Student: The target is an antitoxin Xre/MbcA/ParS-like toxin-binding domain-containing protein from Alphaproteobacteria: MGDEKSDEQIVLDRVTPRFGSAEAAIKWFEEEPLPGLSGATAKQLVVQGRVREILDYIDAIDEGGYA

The starting minibinder is: SRELLEEFKKKLVEEVIELLAKLVDLSEEEVEELKKELEEIAEKSDSLKEALKKVVRRVREFVEEKVPEKEARAVLARVQFRAADVYMMYKKLQ

In silico complex, binder last:
Amino acid sequence: MGDEKSDEQIVLDRVTPRFGSAEAAIKWFEEEPLPGLSGATAKQLVVQGRVREILDYIDAIDEGGYA
Amino acid sequence: SRELLEEFKKKLVEEVIELLAKLVDLSEEEVEELKKELEEIAEKSDSLKEALKKVVRRVREFVEEKVPEKEARAVLARVQFRAADVYMMYKKLQ
Repeated sequence: MGDEKSDEQIVLDRVTPRFGSAEAAIKWFEEEPLPGLSGATAKQLVVQGRVREILDYIDAIDEGGYA
Repeated sequence: SRELLEEFKKKLVEEVIELLAKLVDLSEEEVEELKKELEEIAEKSDSLKEALKKVVRRVREFVEEKVPEKEARAVLARVQFRAADVYMMYKKLQ
């Protein structure tokens, strides 16, 4: 199977450049509710199998620049 | 509607200030002063997207002045996500 990234690591890798550190990205991942995604944290969405929704959400923010 | 726009301009400022006060050690006076600045920026903006852009820009300047460089990027990122959430809620009601 080799080295496959978990869904959690995929999301963290995607946002870490914006936060500037893994620690800051993990804090957001675990703690920040996302009202646009049912008020769930990114961690909760990963547990629910909704990682594509998280990635689409991040894409939308990146495309908006600041939103 | 114009009423919805004004409601969400207020919400944008409120959410950003609330988050900053949790992340940065600010006096009550500093919080009120920044909030007044952000409210003026939002009032003068013709759209929520314009308000968001200008509010985040002012917050970036504020954070870079008040927060150590190592932490400033993370603080700003949290603010950017929170502001985007407000905008997305507004867009859902359009």

How does it sit?

Tutor: Mostly on its fourth helix. Binder A77, R78 and F81 cover target F19, with F81 also reaching W28, Y57 and I61. Binder R78 and R82 form salt bridges with target E32, while helix 3 meets target Y66. Nothing here has been made or measured; all structures and binding effects are predictions.

Student: Take K70->E/Q80->E in the binder's helix 4. K70 has no lasting contact, and Q80 hydrogen-bonds to target R18.

Tutor: Predicted binding is about the same, so the start remains the incumbent. E70 stays free and E80 forms a salt bridge with R18, perhaps just exchanging one polar contact for another.

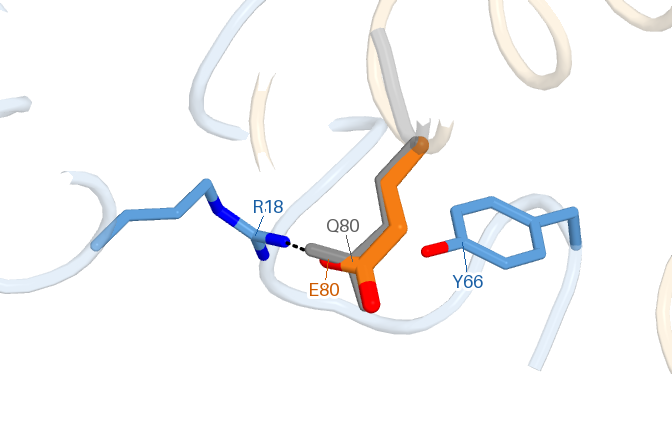
Q80->E near target R18 and Y66, with the old side chain gray, the new one orange and target residues blue. Here and below, any dashes link polar atoms that lie close in one sampled model; the text follows the consensus of the predictions, so the two can differ.

Student: What about F81->L? The ring lies against target R18, F19, W28, Y57 and I61.

Tutor: This is expected to help and becomes the incumbent. Leucine keeps F19, W28 and I61, while binder R82, D85 and M89 gain contact with target P35, Y57 and G36, respectively. A smaller hydrophobic residue may let the helix settle better.

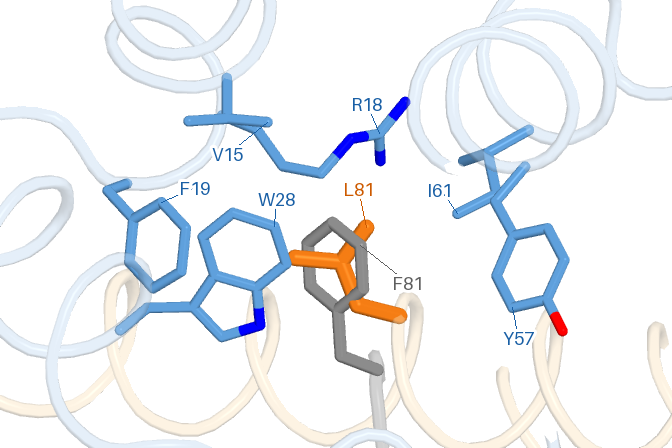
F81->L among target F19, W28, Y57 and I61.

Student: And K53->R/R82->M? K53, in helix 3, touches target Y66; R82 pairs with E32 and meets P35.

Tutor: The pair is expected to hurt and is dropped. R53 only grazes Y66, and M82 keeps P35 without the salt bridge. Either could be responsible.

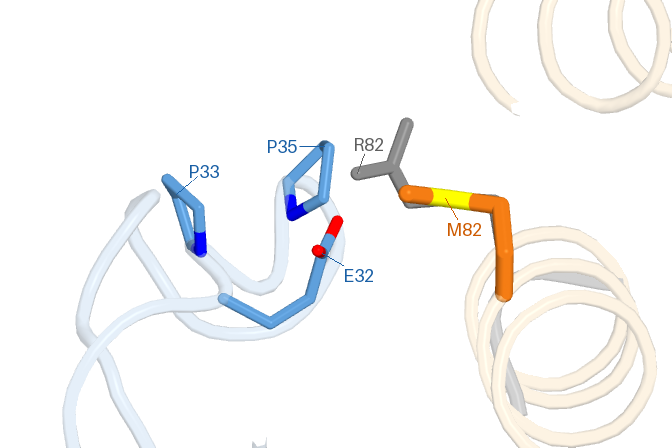
R82->M beside target E32 and P35.

Student: A77->I? That alanine nestles against target R18 and F19.

Tutor: It is expected to hurt badly. No reliable bound arrangement emerges, possibly because a branched side chain cannot fit so close to the target.

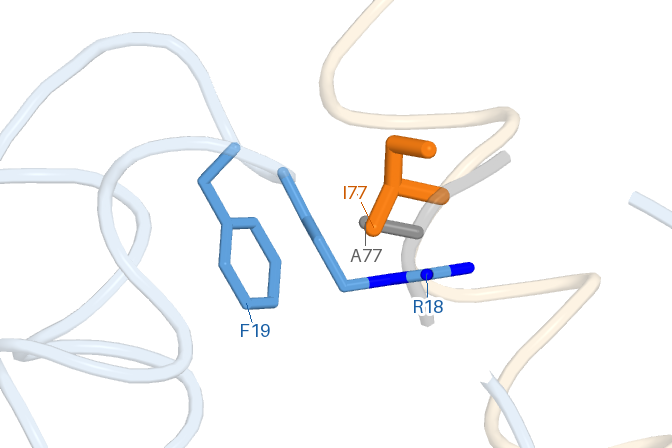
A77->I at target R18 and F19.

Student: In the binder's first helix, L19 just brushes target E32. What does L19->D do?

Tutor: Expect it to hurt greatly; the complex cannot be placed with confidence. Aspartate might repel E32 or disturb the binder's own core.

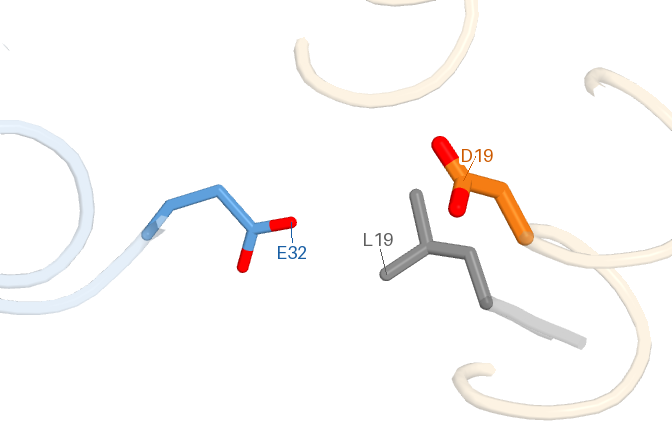
L19->D near target E32.

Student: D85->H? D85 rests on target P35 and Y57, hydrogen-bonding to Y57 and the G36 backbone.

Tutor: That replacement is expected to hurt. Histidine touches more of the loop, from L34 to L37, but loses the Y57 hydrogen bond, which extra surface apparently cannot replace.

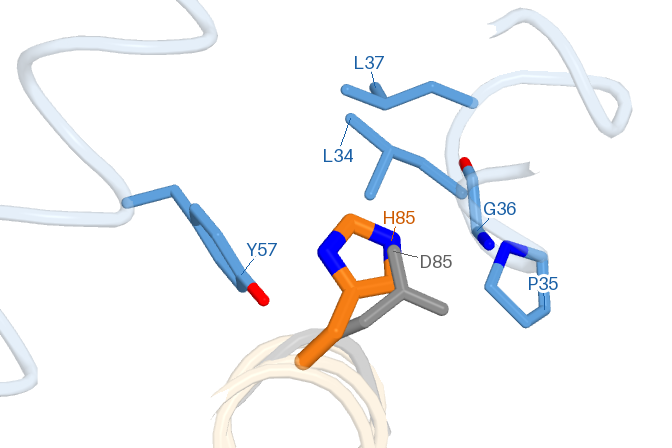
D85->H between target L34 to L37 and Y57.

Student: Y87->L, where helix 4 leans on target Y66?

Tutor: No real change is expected, and the incumbent stays. Leucine loses the contact, suggesting that it contributes little.

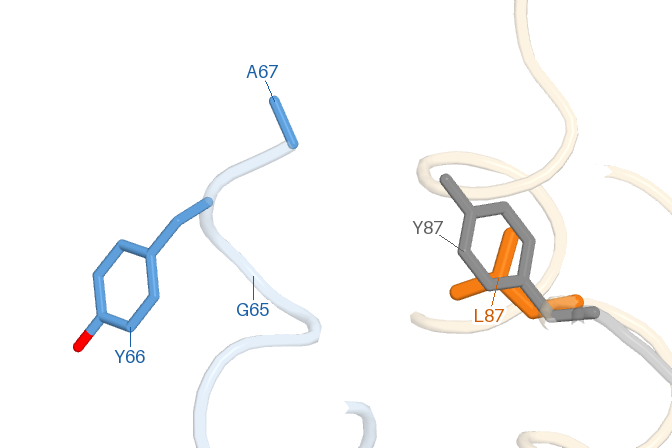
Y87->L near target Y66.

Student: R82->A/D85->G removes the side chains that bond to target E32, G36 and Y57. What follows?

Tutor: The prediction comes out roughly level, so neither is kept. A82 skims P35 and Y57, and G85 skims G36 and Y57. The contacts don't explain why losing those bonds costs so little.

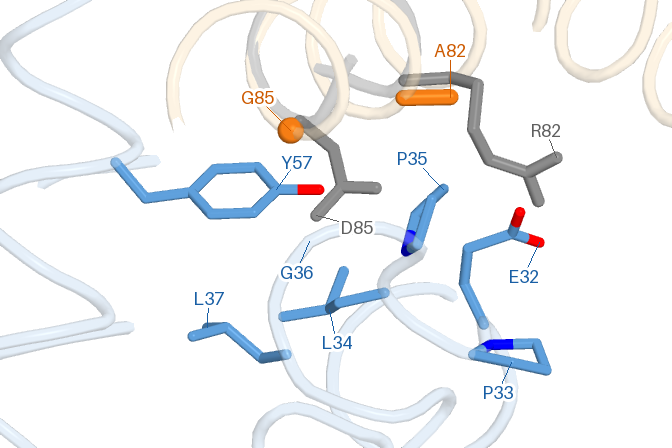
R82->A/D85->G near target E32, P35, G36 and Y57.

Student: K22->R/K49->N, in helices 1 and 3? Neither lysine has a steady target contact in the incumbent.

Tutor: This mutant is expected to help greatly and takes over. R22 forms a salt bridge with target E32, N49 lightly touches G64 and Y66, and binder A84 gains Y57. The bridge is a plausible cause, but neither replacement appears alone.

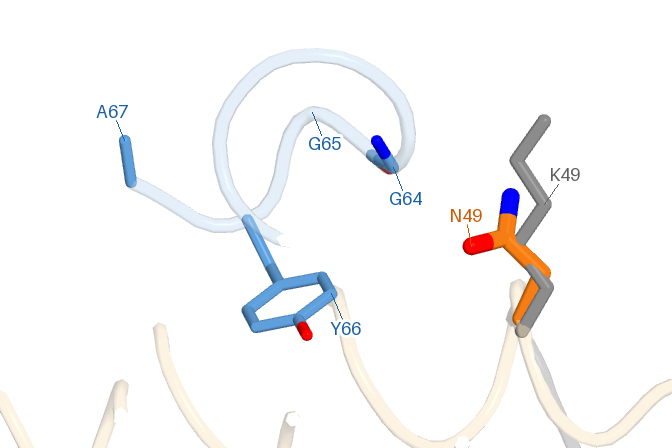
K49->N near target G64 and Y66.

Student: Q80->Y? The glutamine now hydrogen-bonds to target R18 and touches A67.

Tutor: It is expected to hurt severely. Tyrosine makes only glancing contact with R18 and I61, and binder R60 loses its bond to the A67 backbone. Since glutamate was tolerated in a pair, this spot probably suits a slender polar residue.

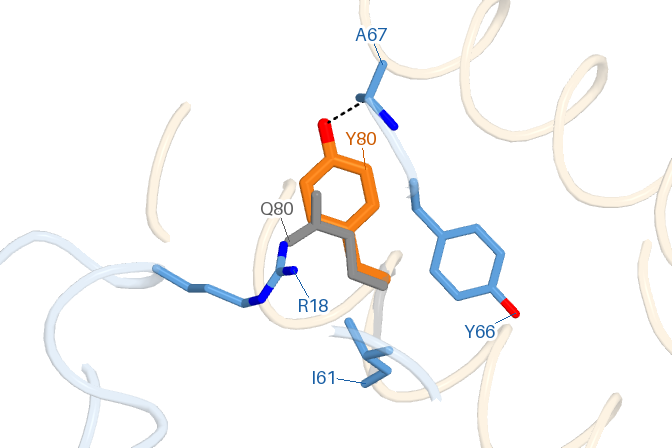
Q80->Y among target R18, I61 and A67.

Student: E15->Q/R78->Y? E15, in helix 1, grazes target P35; R78 lies on F19 and W28 and pairs with E32.

Tutor: Together they are expected to help, giving a new incumbent. Q15 settles onto P35, Y78 covers F19, W28 and E32, and binder Q80 gains I61. A ring may suit this aromatic patch, with R22 and R82 still pairing with E32, though Q15 could share the credit.

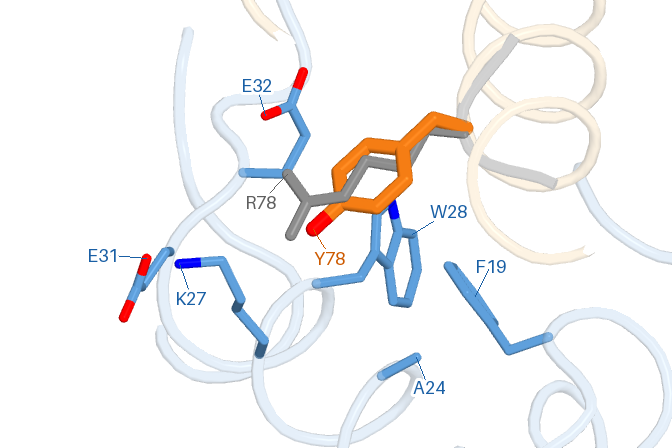
R78->Y against target F19, W28 and E32.

Student: R73->H/A84->N, both in helix 4? R73 hydrogen-bonds to the target's P17 and R18 backbone and touches F19 and G20. A84 meets Y57 and bonds through its backbone to Y66.

Tutor: The mutant is expected to hurt a great deal. H73 loses its hydrogen bonds. N84 bonds to the Y57 and I58 backbone, but binder Q80 releases R18 and R60 releases A67. Shorter reach at 73 or crowding at 84 could be responsible.

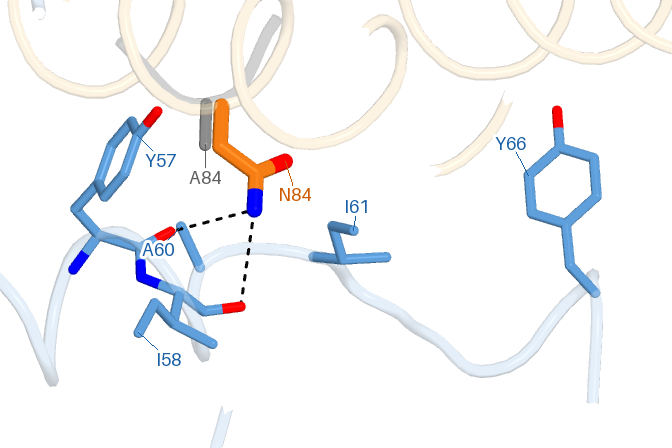
A84->N beside target Y57, I58, A60 and I61.

Student: R82->M/A83->V? R82 still holds target E32 and P35, and A83 touches Y66.

Tutor: This is also expected to hurt heavily. M82 has no lasting contact, and although V83 keeps Y66, binder A84 loses its bond there. Valine may displace Y66, but its effect cannot be separated from the lost salt bridge.

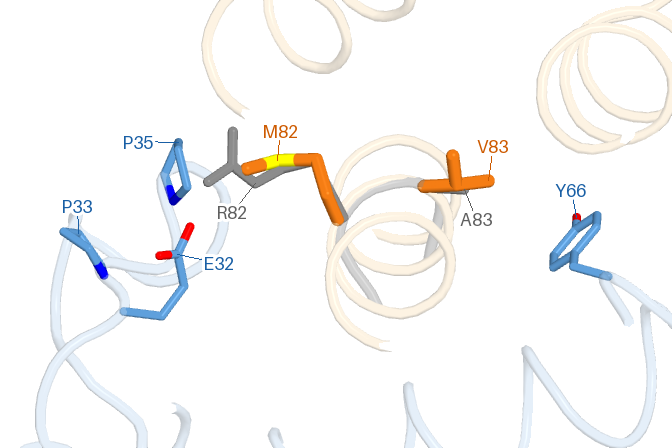
R82->M/A83->V near target E32, P35 and Y66.

Student: R73->H/A77->Q, which both face target R18 and F19?

Tutor: Expect the pair to hurt considerably. H73 keeps only its R18 backbone bond. Q77 adds a bond to R18, yet helix 3 loses contacts with target G65, Y66 and A67. Histidine may be too short, or added bulk at 77 may shift the binder.

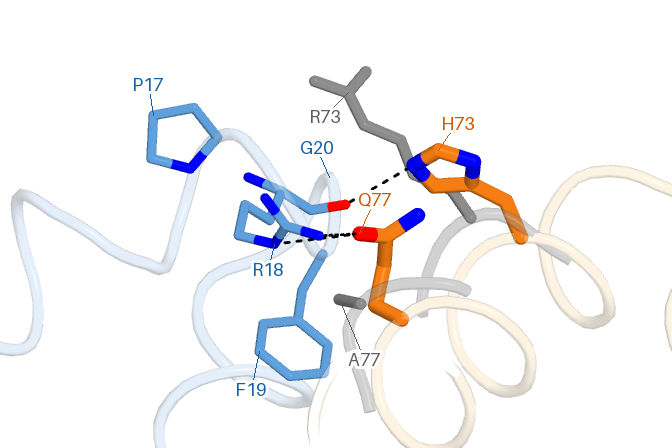
R73->H/A77->Q along target P17 to G20.

Student: L81->W/A84->Y? L81 sits against target F19, W28 and I61, and A84 against Y57 and Y66.

Tutor: These are expected to hurt substantially. W81 adds L34, Y57 and I58, and Y84 adds A60 and I61, but binder Q80 and A84 lose their bonds to Y66. The rings probably overfill the space.

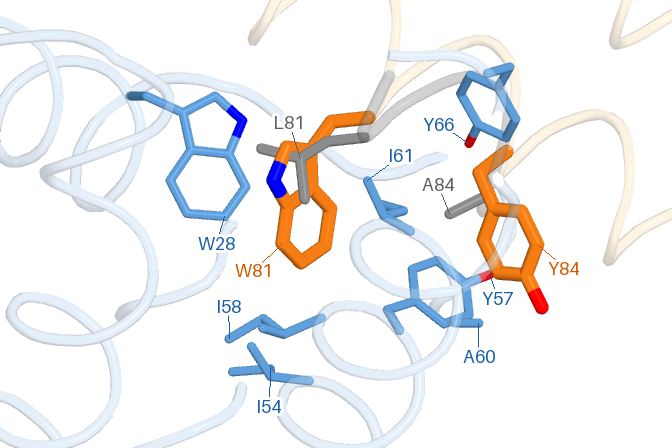
L81->W/A84->Y among target W28, Y57, I61 and Y66.

Student: And D85->G alone, at the aspartate holding target P35, G36 and Y57?

Tutor: It is expected to hurt sharply. Glycine retains only faint contact with Y57, and binder Q80 loses its bond to A67. Lost hydrogen bonds and a floppier helix are plausible causes. Yet it was tolerated alongside R82->A in an earlier incumbent, so context seems to matter.

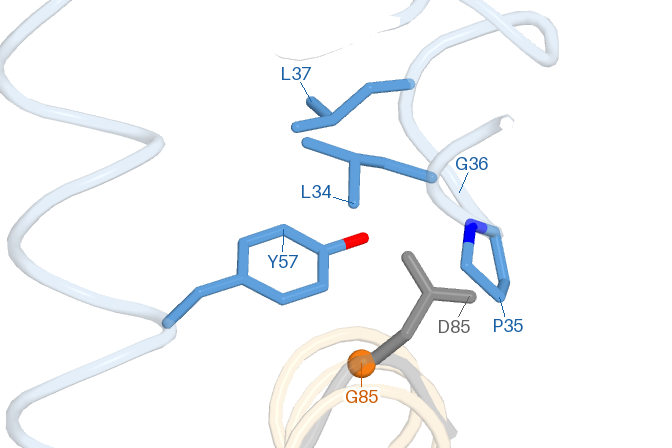
D85->G near target P35, G36 and Y57.

Student: Which design is best overall?

Tutor: The one carrying E15->Q/K22->R/K49->N/R78->Y/F81->L. It has a confidently modelled interface and is predicted to bind far better than the start: SRELLEEFKKKLVEQVIELLARLVDLSEEEVEELKKELEEIAEKSDSLNEALKKVVRRVREFVEEKVPEKEARAVLAYVQLRAADVYMMYKKLQ

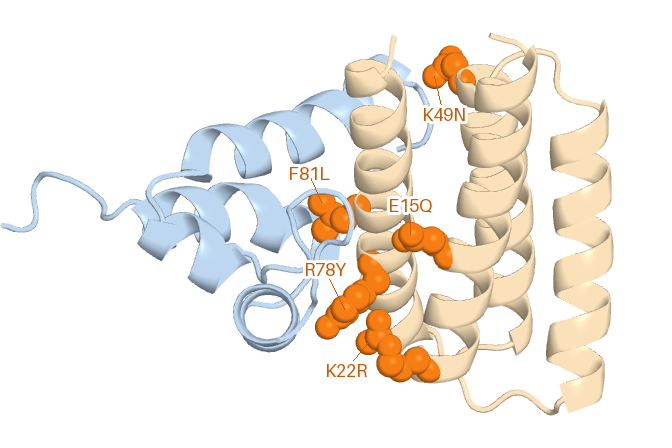
The final complex, with the target pale blue, the binder pale orange and changed side chains as orange spheres.

Student: What does this target want from a binder?

Tutor: The predictions favor a closely fitted helix across target F19, W28, Y57 and I61, with leucine at binder 81 and alanine at 77. Tyrosine at 78 and small residues at 83 and 84 also look suitable, though that evidence comes from paired replacements.

Around this core, they favor a slender polar residue at binder 80 for target R18, and aspartate at 85 for G36 and Y57. More tentatively, they support arginines at binder 22 and 82 facing target E32, and at 73 reaching the P17 and R18 backbone. Avoid aspartate at binder 19 and added bulk at 77, 80, 81 or 84: touching more of the target does not by itself improve predicted binding.